A phenylalanine sat amid the helices of this site, with leucines nearby and charged residues around the edges. It belonged to the target, a threonine/serine exporter family protein from Corynebacterium, of which the sequence shown may be a single domain.

Target: MADNHVEFAQEANTALRFGMLLLSAGASSYRVIRAVKRCARSLGFDKADALVGFNTISCTFHHGEEFRTVSPRW

The binder was a nanobody that started as: QVQLQESGGGLVQPGGSLRLSCTASESSFNFVLMGWYRQISGKERELVARITFETGRTDYSDSVKGRFTITRDNTKNTVYLQMNSLKRGDTAVYYCNALGPAGRDLEDIWGQGTQVTVSS

All structures and outcomes described here were computed, and none was measured in an experiment. Numbering is sequential along each chain and follows no antibody scheme.

At the start, that phenylalanine, target F18, lay against binder N30 and V32 from CDR1 and P101 from CDR3. Each variant was made from the running best and compared with it.

## Variant 1: L106V

Binder L106, in CDR3, rested against target A35 and C39. Shortening it to valine left predicted binding essentially unchanged, and the starting design remained the running best. V106 reached both residues, although binder V32 lost contact with target C39. A smaller aliphatic side chain apparently sufficed here.

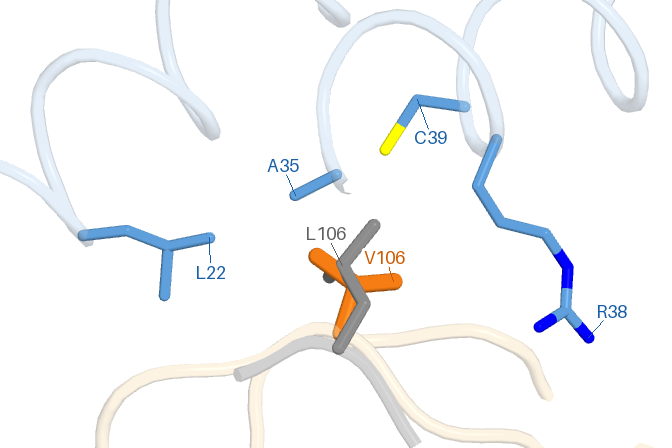
L106V, with the old side chain in gray, the new one in orange and target L22, A35, R38 and C39 in blue. These views use one predicted model apiece and draw its polar contacts as dashes; the discussion ignores those that don't recur across predictions.

## Variant 2: N30L/P101M

Binder N30 hydrogen-bonded to target R17 and touched F18 and L21, while binder P101 lay against F18. Predicted affinity increased with the two replacements, and this became the running best.

L30 kept only the F18 contact, but M101 spread across target F18, L21 and L22. A flexible methionine covering this hydrophobic patch may have outweighed the polar bonds lost at position 30 and in CDR3, though neither replacement was tested alone.

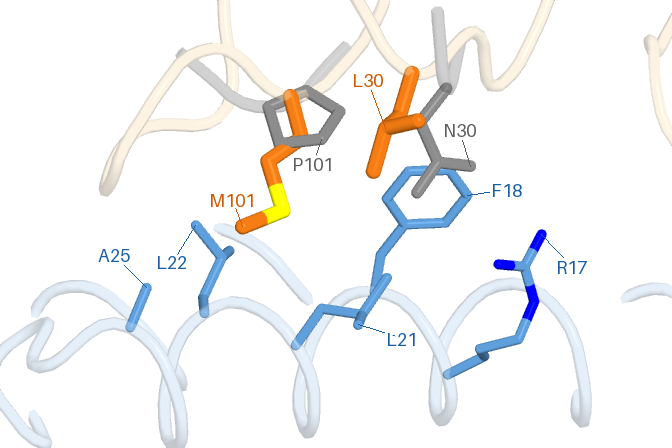
N30L/P101M beside target R17, F18, L21, L22 and A25.

## Variant 3: V32G/R57P

Binder V32 nestled among target F18, C39 and L43, and R57 in CDR2 formed a salt bridge with target E11. Computed binding went down sharply, and the pair was dropped. The binder could no longer be placed reliably. Glycine would remove a central hydrophobic side chain, while proline would remove a charge and constrain the backbone, so either could have been responsible.

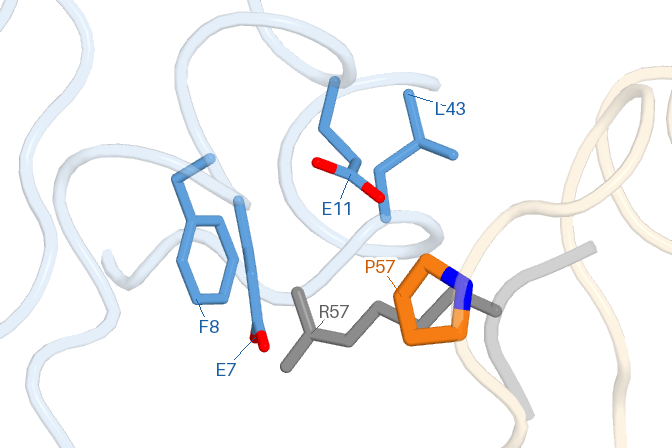
R57P laid onto the earlier design's pose, near target E7, F8, E11 and L43.

## Variant 4: R57Q/R104S

Two binder arginines were replaced: R57, paired with target E11, and R104 in CDR3, which lay along target A25, G26 and A27. The result was a far poorer predicted binder and was not kept. With no dependable pose, the loss of the salt bridge and the shorter reach of serine were only possible explanations.

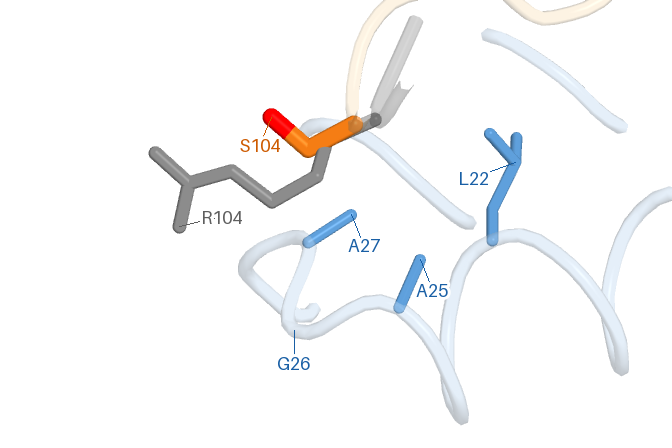
R104S with target L22, A25, G26 and A27.

## Variant 5: F31Y/L106W

In CDR1, binder F31 only grazed target F18, whereas binder L106 sat against target A35, R38 and C39. These replacements were expected to hurt greatly, so the running best stood. No trustworthy arrangement of the complex emerged. Tryptophan may have been too bulky for a spot that accepted leucine and valine, but the tyrosine could not be cleared of blame.

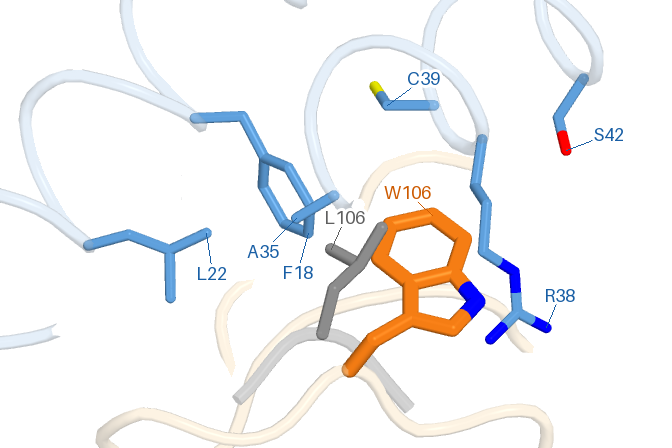
L106W among target F18, L22, A35, R38, C39 and S42.

## Variant 6: M101F/G103A

Binder M101 covered target F18, L21 and L22, and nearby G103 in CDR3 brushed target L22 and A25. Predicted binding was greatly reduced, and both replacements were discarded.

F101 retained F18 and L22 but traded L21 for C39, while A103 made only faint contact with L22. A rigid ring may have followed the patch less well than methionine, or the loop may have needed glycine's flexibility. The modest contact changes did not explain so large a drop.

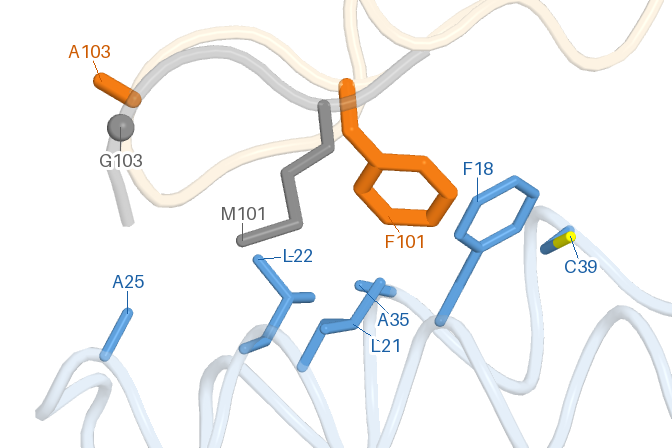
M101F/G103A facing target F18, L21, L22, A25, A35 and C39.

## Variant 7: L30T/L99I

Binder L30 leaned on target F18, and L99 in CDR3 lightly touched target R38, C39 and S42. Predicted affinity decreased steeply, leaving the running best in place. The pose was too uncertain to read contacts from. Both new side chains branch next to the backbone, which might have disturbed the loops, and threonine also offered F18 less hydrophobic surface.

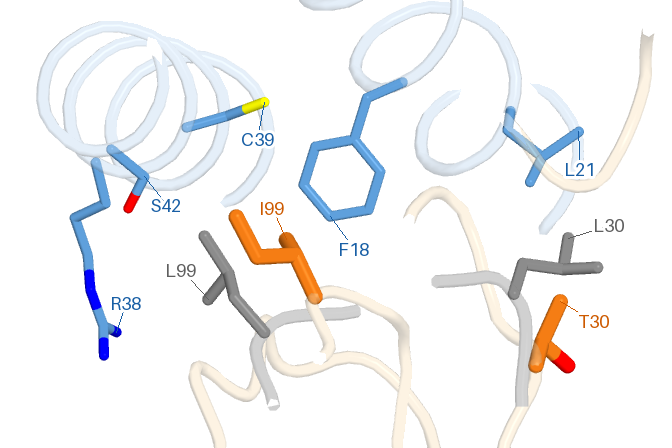
L30T/L99I with target F18, L21, R38, C39 and S42.

## Variant 8: L33T/L106V

Binder L33, in CDR1, rested on target S42, while binder L106 contacted target A35, R38 and C39. Computed binding went up, and both replacements were carried forward.

T33 stayed against S42 and added a hydrogen bond to it. V106 kept A35 and C39 but gave up R38. Elsewhere, binder R104 regained a hydrogen bond to the backbone of target A25, and binder D105 a salt bridge with target R34. Since L106V alone had been neutral in the starting design, giving the serine a polar partner was the likelier source of the gain.

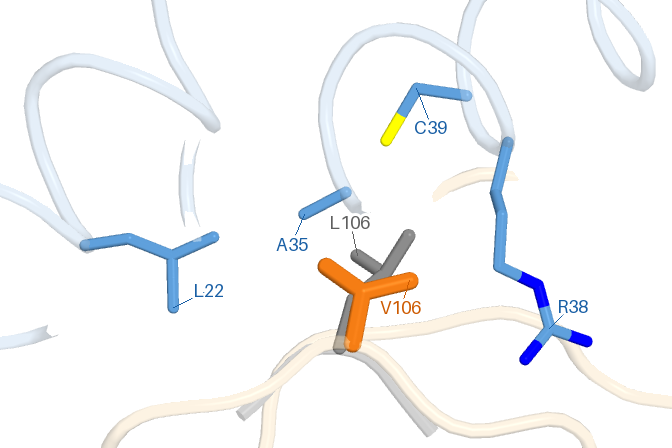
L106V next to target L22, A35, R38 and C39.

## Variant 9: T52A

In CDR2, binder T52 pressed against target L43. Alanine there made a better predicted binder, which became the running best. A52 itself only skimmed target E11 and L43, but binder T33 now reached L43 and binder L99 settled against target R38. Trimming this side chain probably let its neighbors sit closer to the target.

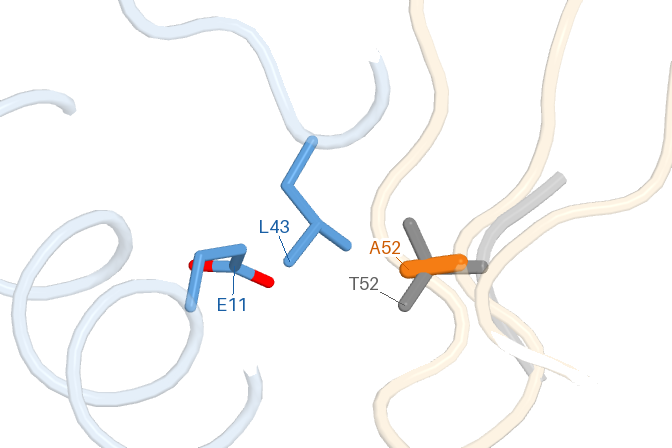
T52A near target E11 and L43.

## Variant 10: F31V/V106I

Binder F31 still had only glancing contact with target F18. Binder V106 touched target A35 and C39, and its backbone hydrogen-bonded to R38. Predicted binding was improved by the pair, and both were kept.

V31 remained marginal to the interface, whereas I106 preserved valine's contacts and extended to target L22. Binder E54 gained packing against target T14, and binder D108 lost its salt bridge with target R38. Isoleucine plausibly filled the hydrophobic space more fully, although V31 may have contributed by reshaping CDR1.

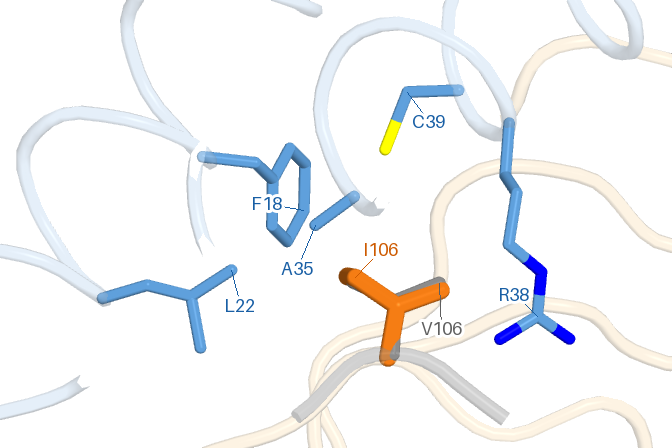
V106I amid target F18, L22, A35, R38 and C39.

## Variant 11: D59T

Binder D59, in CDR2, had no consistent contact with the target. With threonine, computed binding stayed about level, and the replacement was not adopted. T59 found no steady partner either, which probably explained the indifference, although binder I106 picked up a contact with target F18.

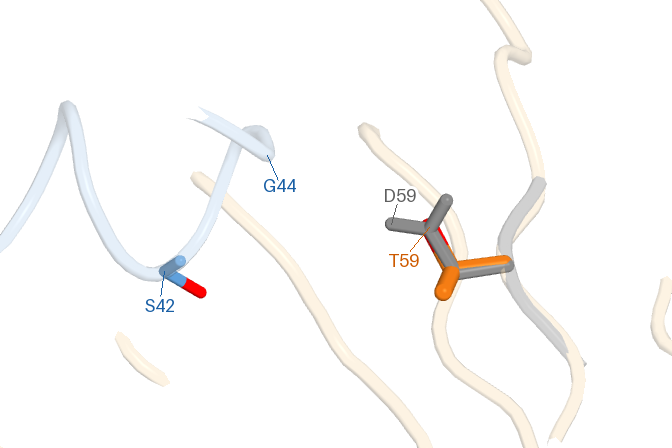
D59T shown with target S42 and G44.

## Variant 12: V31F/M101P

This pair restored two starting residues, replacing binder V31, at the fringe of target F18, and M101, which spanned target F18, L21 and L22. Predicted affinity decreased, so V31 and M101 stayed.

P101 touched F18 and L21 but missed L22, and binder T33, E54 and R104 each lost some packing. Together with variant 2, this suggested that methionine's reach mattered, though again a second replacement shared the outcome.

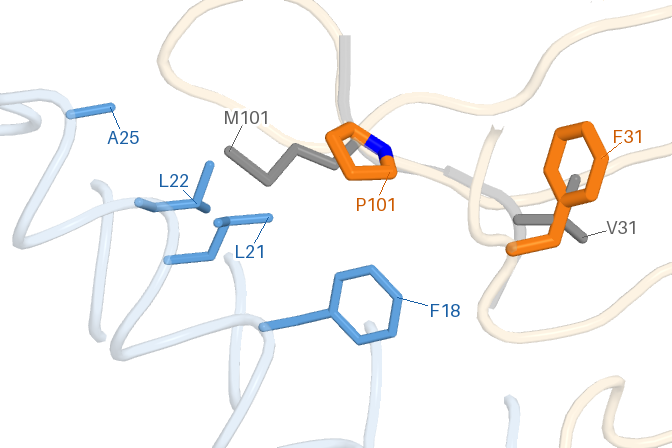
V31F/M101P alongside target F18, L21, L22 and A25.

## Variant 13: T33H

Binder T33 hydrogen-bonded to target S42 and fitted against both S42 and L43. Histidine was expected to hurt severely and was rejected. H33 scarcely reached S42, binder R50 lost its packing against that serine, and binder T55 lost its hydrogen bond and packing with target E11. The ring was probably too large for this spot and displaced the adjoining CDR2.

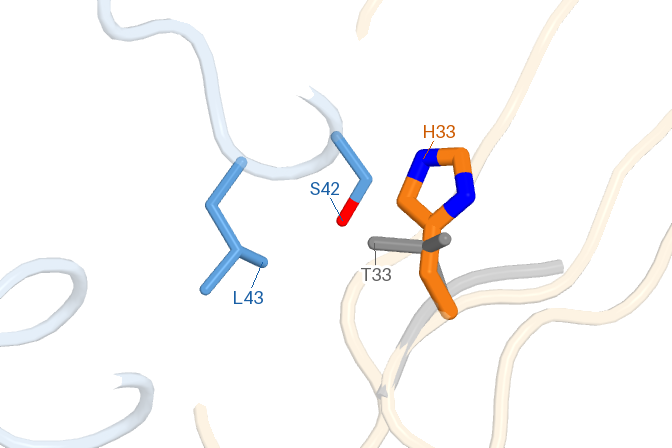
T33H opposite target S42 and L43.

## Variant 14: D59V/R104F

Binder D59 lacked a steady partner, and binder R104 lay against target A25. Predicted binding was about the same after both were replaced, and the running best was retained. V59 stayed out of steady contact, while F104 kept the contact with A25. This suggested that position 104 could do without a positive charge when another large side chain supplied the packing.

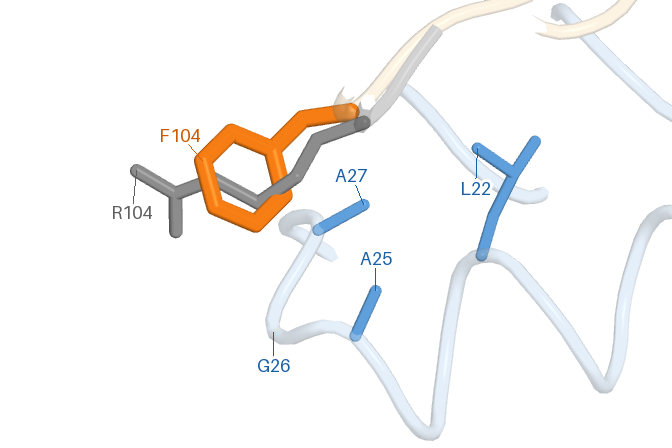
R104F beside target L22, A25, G26 and A27.

## Variant 15: L30Y/E54V

Binder L30 sat on target F18. In CDR2, E54 touched and hydrogen-bonded to target T14 and formed a salt bridge with R17. The variant was a poorer predicted binder and was set aside.

Y30 made only slight contact with F18, and V54 still touched T14 but could form neither polar bond. Leaving R17 without its acidic partner was a likely cost, though looser packing at position 30 could also have contributed.

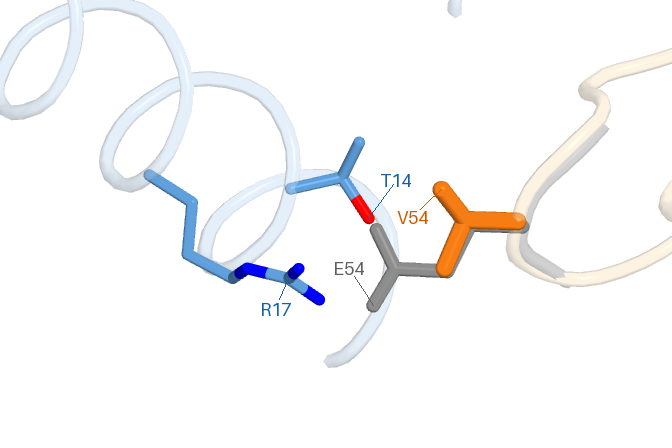
E54V with target T14 and R17.

## Variant 16: D105Q

Binder D105, in CDR3, formed a salt bridge with target R31. Predicted affinity hardly moved with glutamine, so aspartate stayed. Q105 hydrogen-bonded to the same arginine, suggesting that a neutral polar partner was enough at this edge.

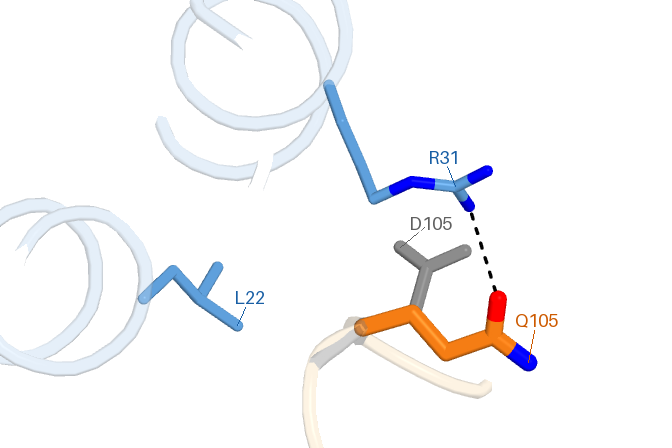
D105Q near target L22 and R31.

## The overall best and what the target favored

The best design was variant 10, a far better predicted binder than the start, with a confidently modelled interface. It carried N30L/F31V/L33T/T52A/P101M/L106I.

Final sequence: QVQLQESGGGLVQPGGSLRLSCTASESSFLVVTMGWYRQISGKERELVARIAFETGRTDYSDSVKGRFTITRDNTKNTVYLQMNSLKRGDTAVYYCNALGMAGRDIEDIWGQGTQVTVSS

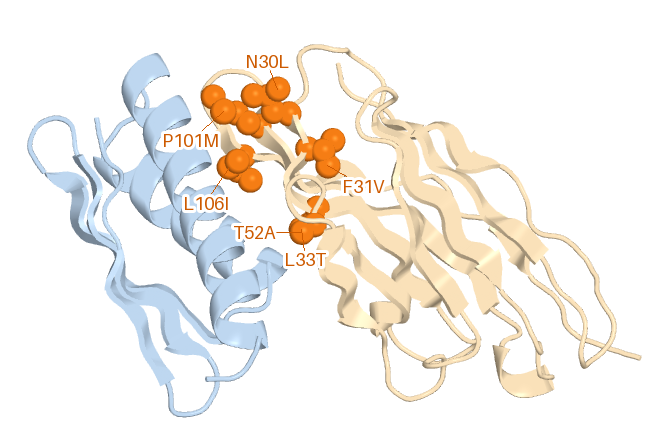
The whole final complex, with the target in pale blue, the binder in pale orange and side chains that differ from the start as orange spheres.

The predictions favored medium-sized, nonaromatic hydrophobic side chains around target F18. Binder L30 and V32 met it from CDR1, M101 covered it along with L21 and L22, and I106 linked L22 to A35 and C39. Near target S42 and L43, they favored small residues: a hydrogen-bonding threonine at binder position 33 and alanine at 52. Those two positions had the clearest evidence, since a single replacement at each changed the outcome.

Polar partners surrounded this core. Binder E54 engaged target T14 and R17, binder T55 and R57 engaged target E11 and E7, and binder R50 bonded to the backbone of target S42. There was more freedom at binder positions 59, which accepted threonine or valine, 104, which accepted phenylalanine, and 105, which accepted glutamine.

The predictions argued most directly against histidine at binder position 33. They also disfavored variants with aromatic rings at 30, 101 or 106, glycine at 32, or the charge removed from 54 or 57, as well as L30T/L99I and V31F/M101P. All of those involved paired replacements, so the individual culprits remained uncertain.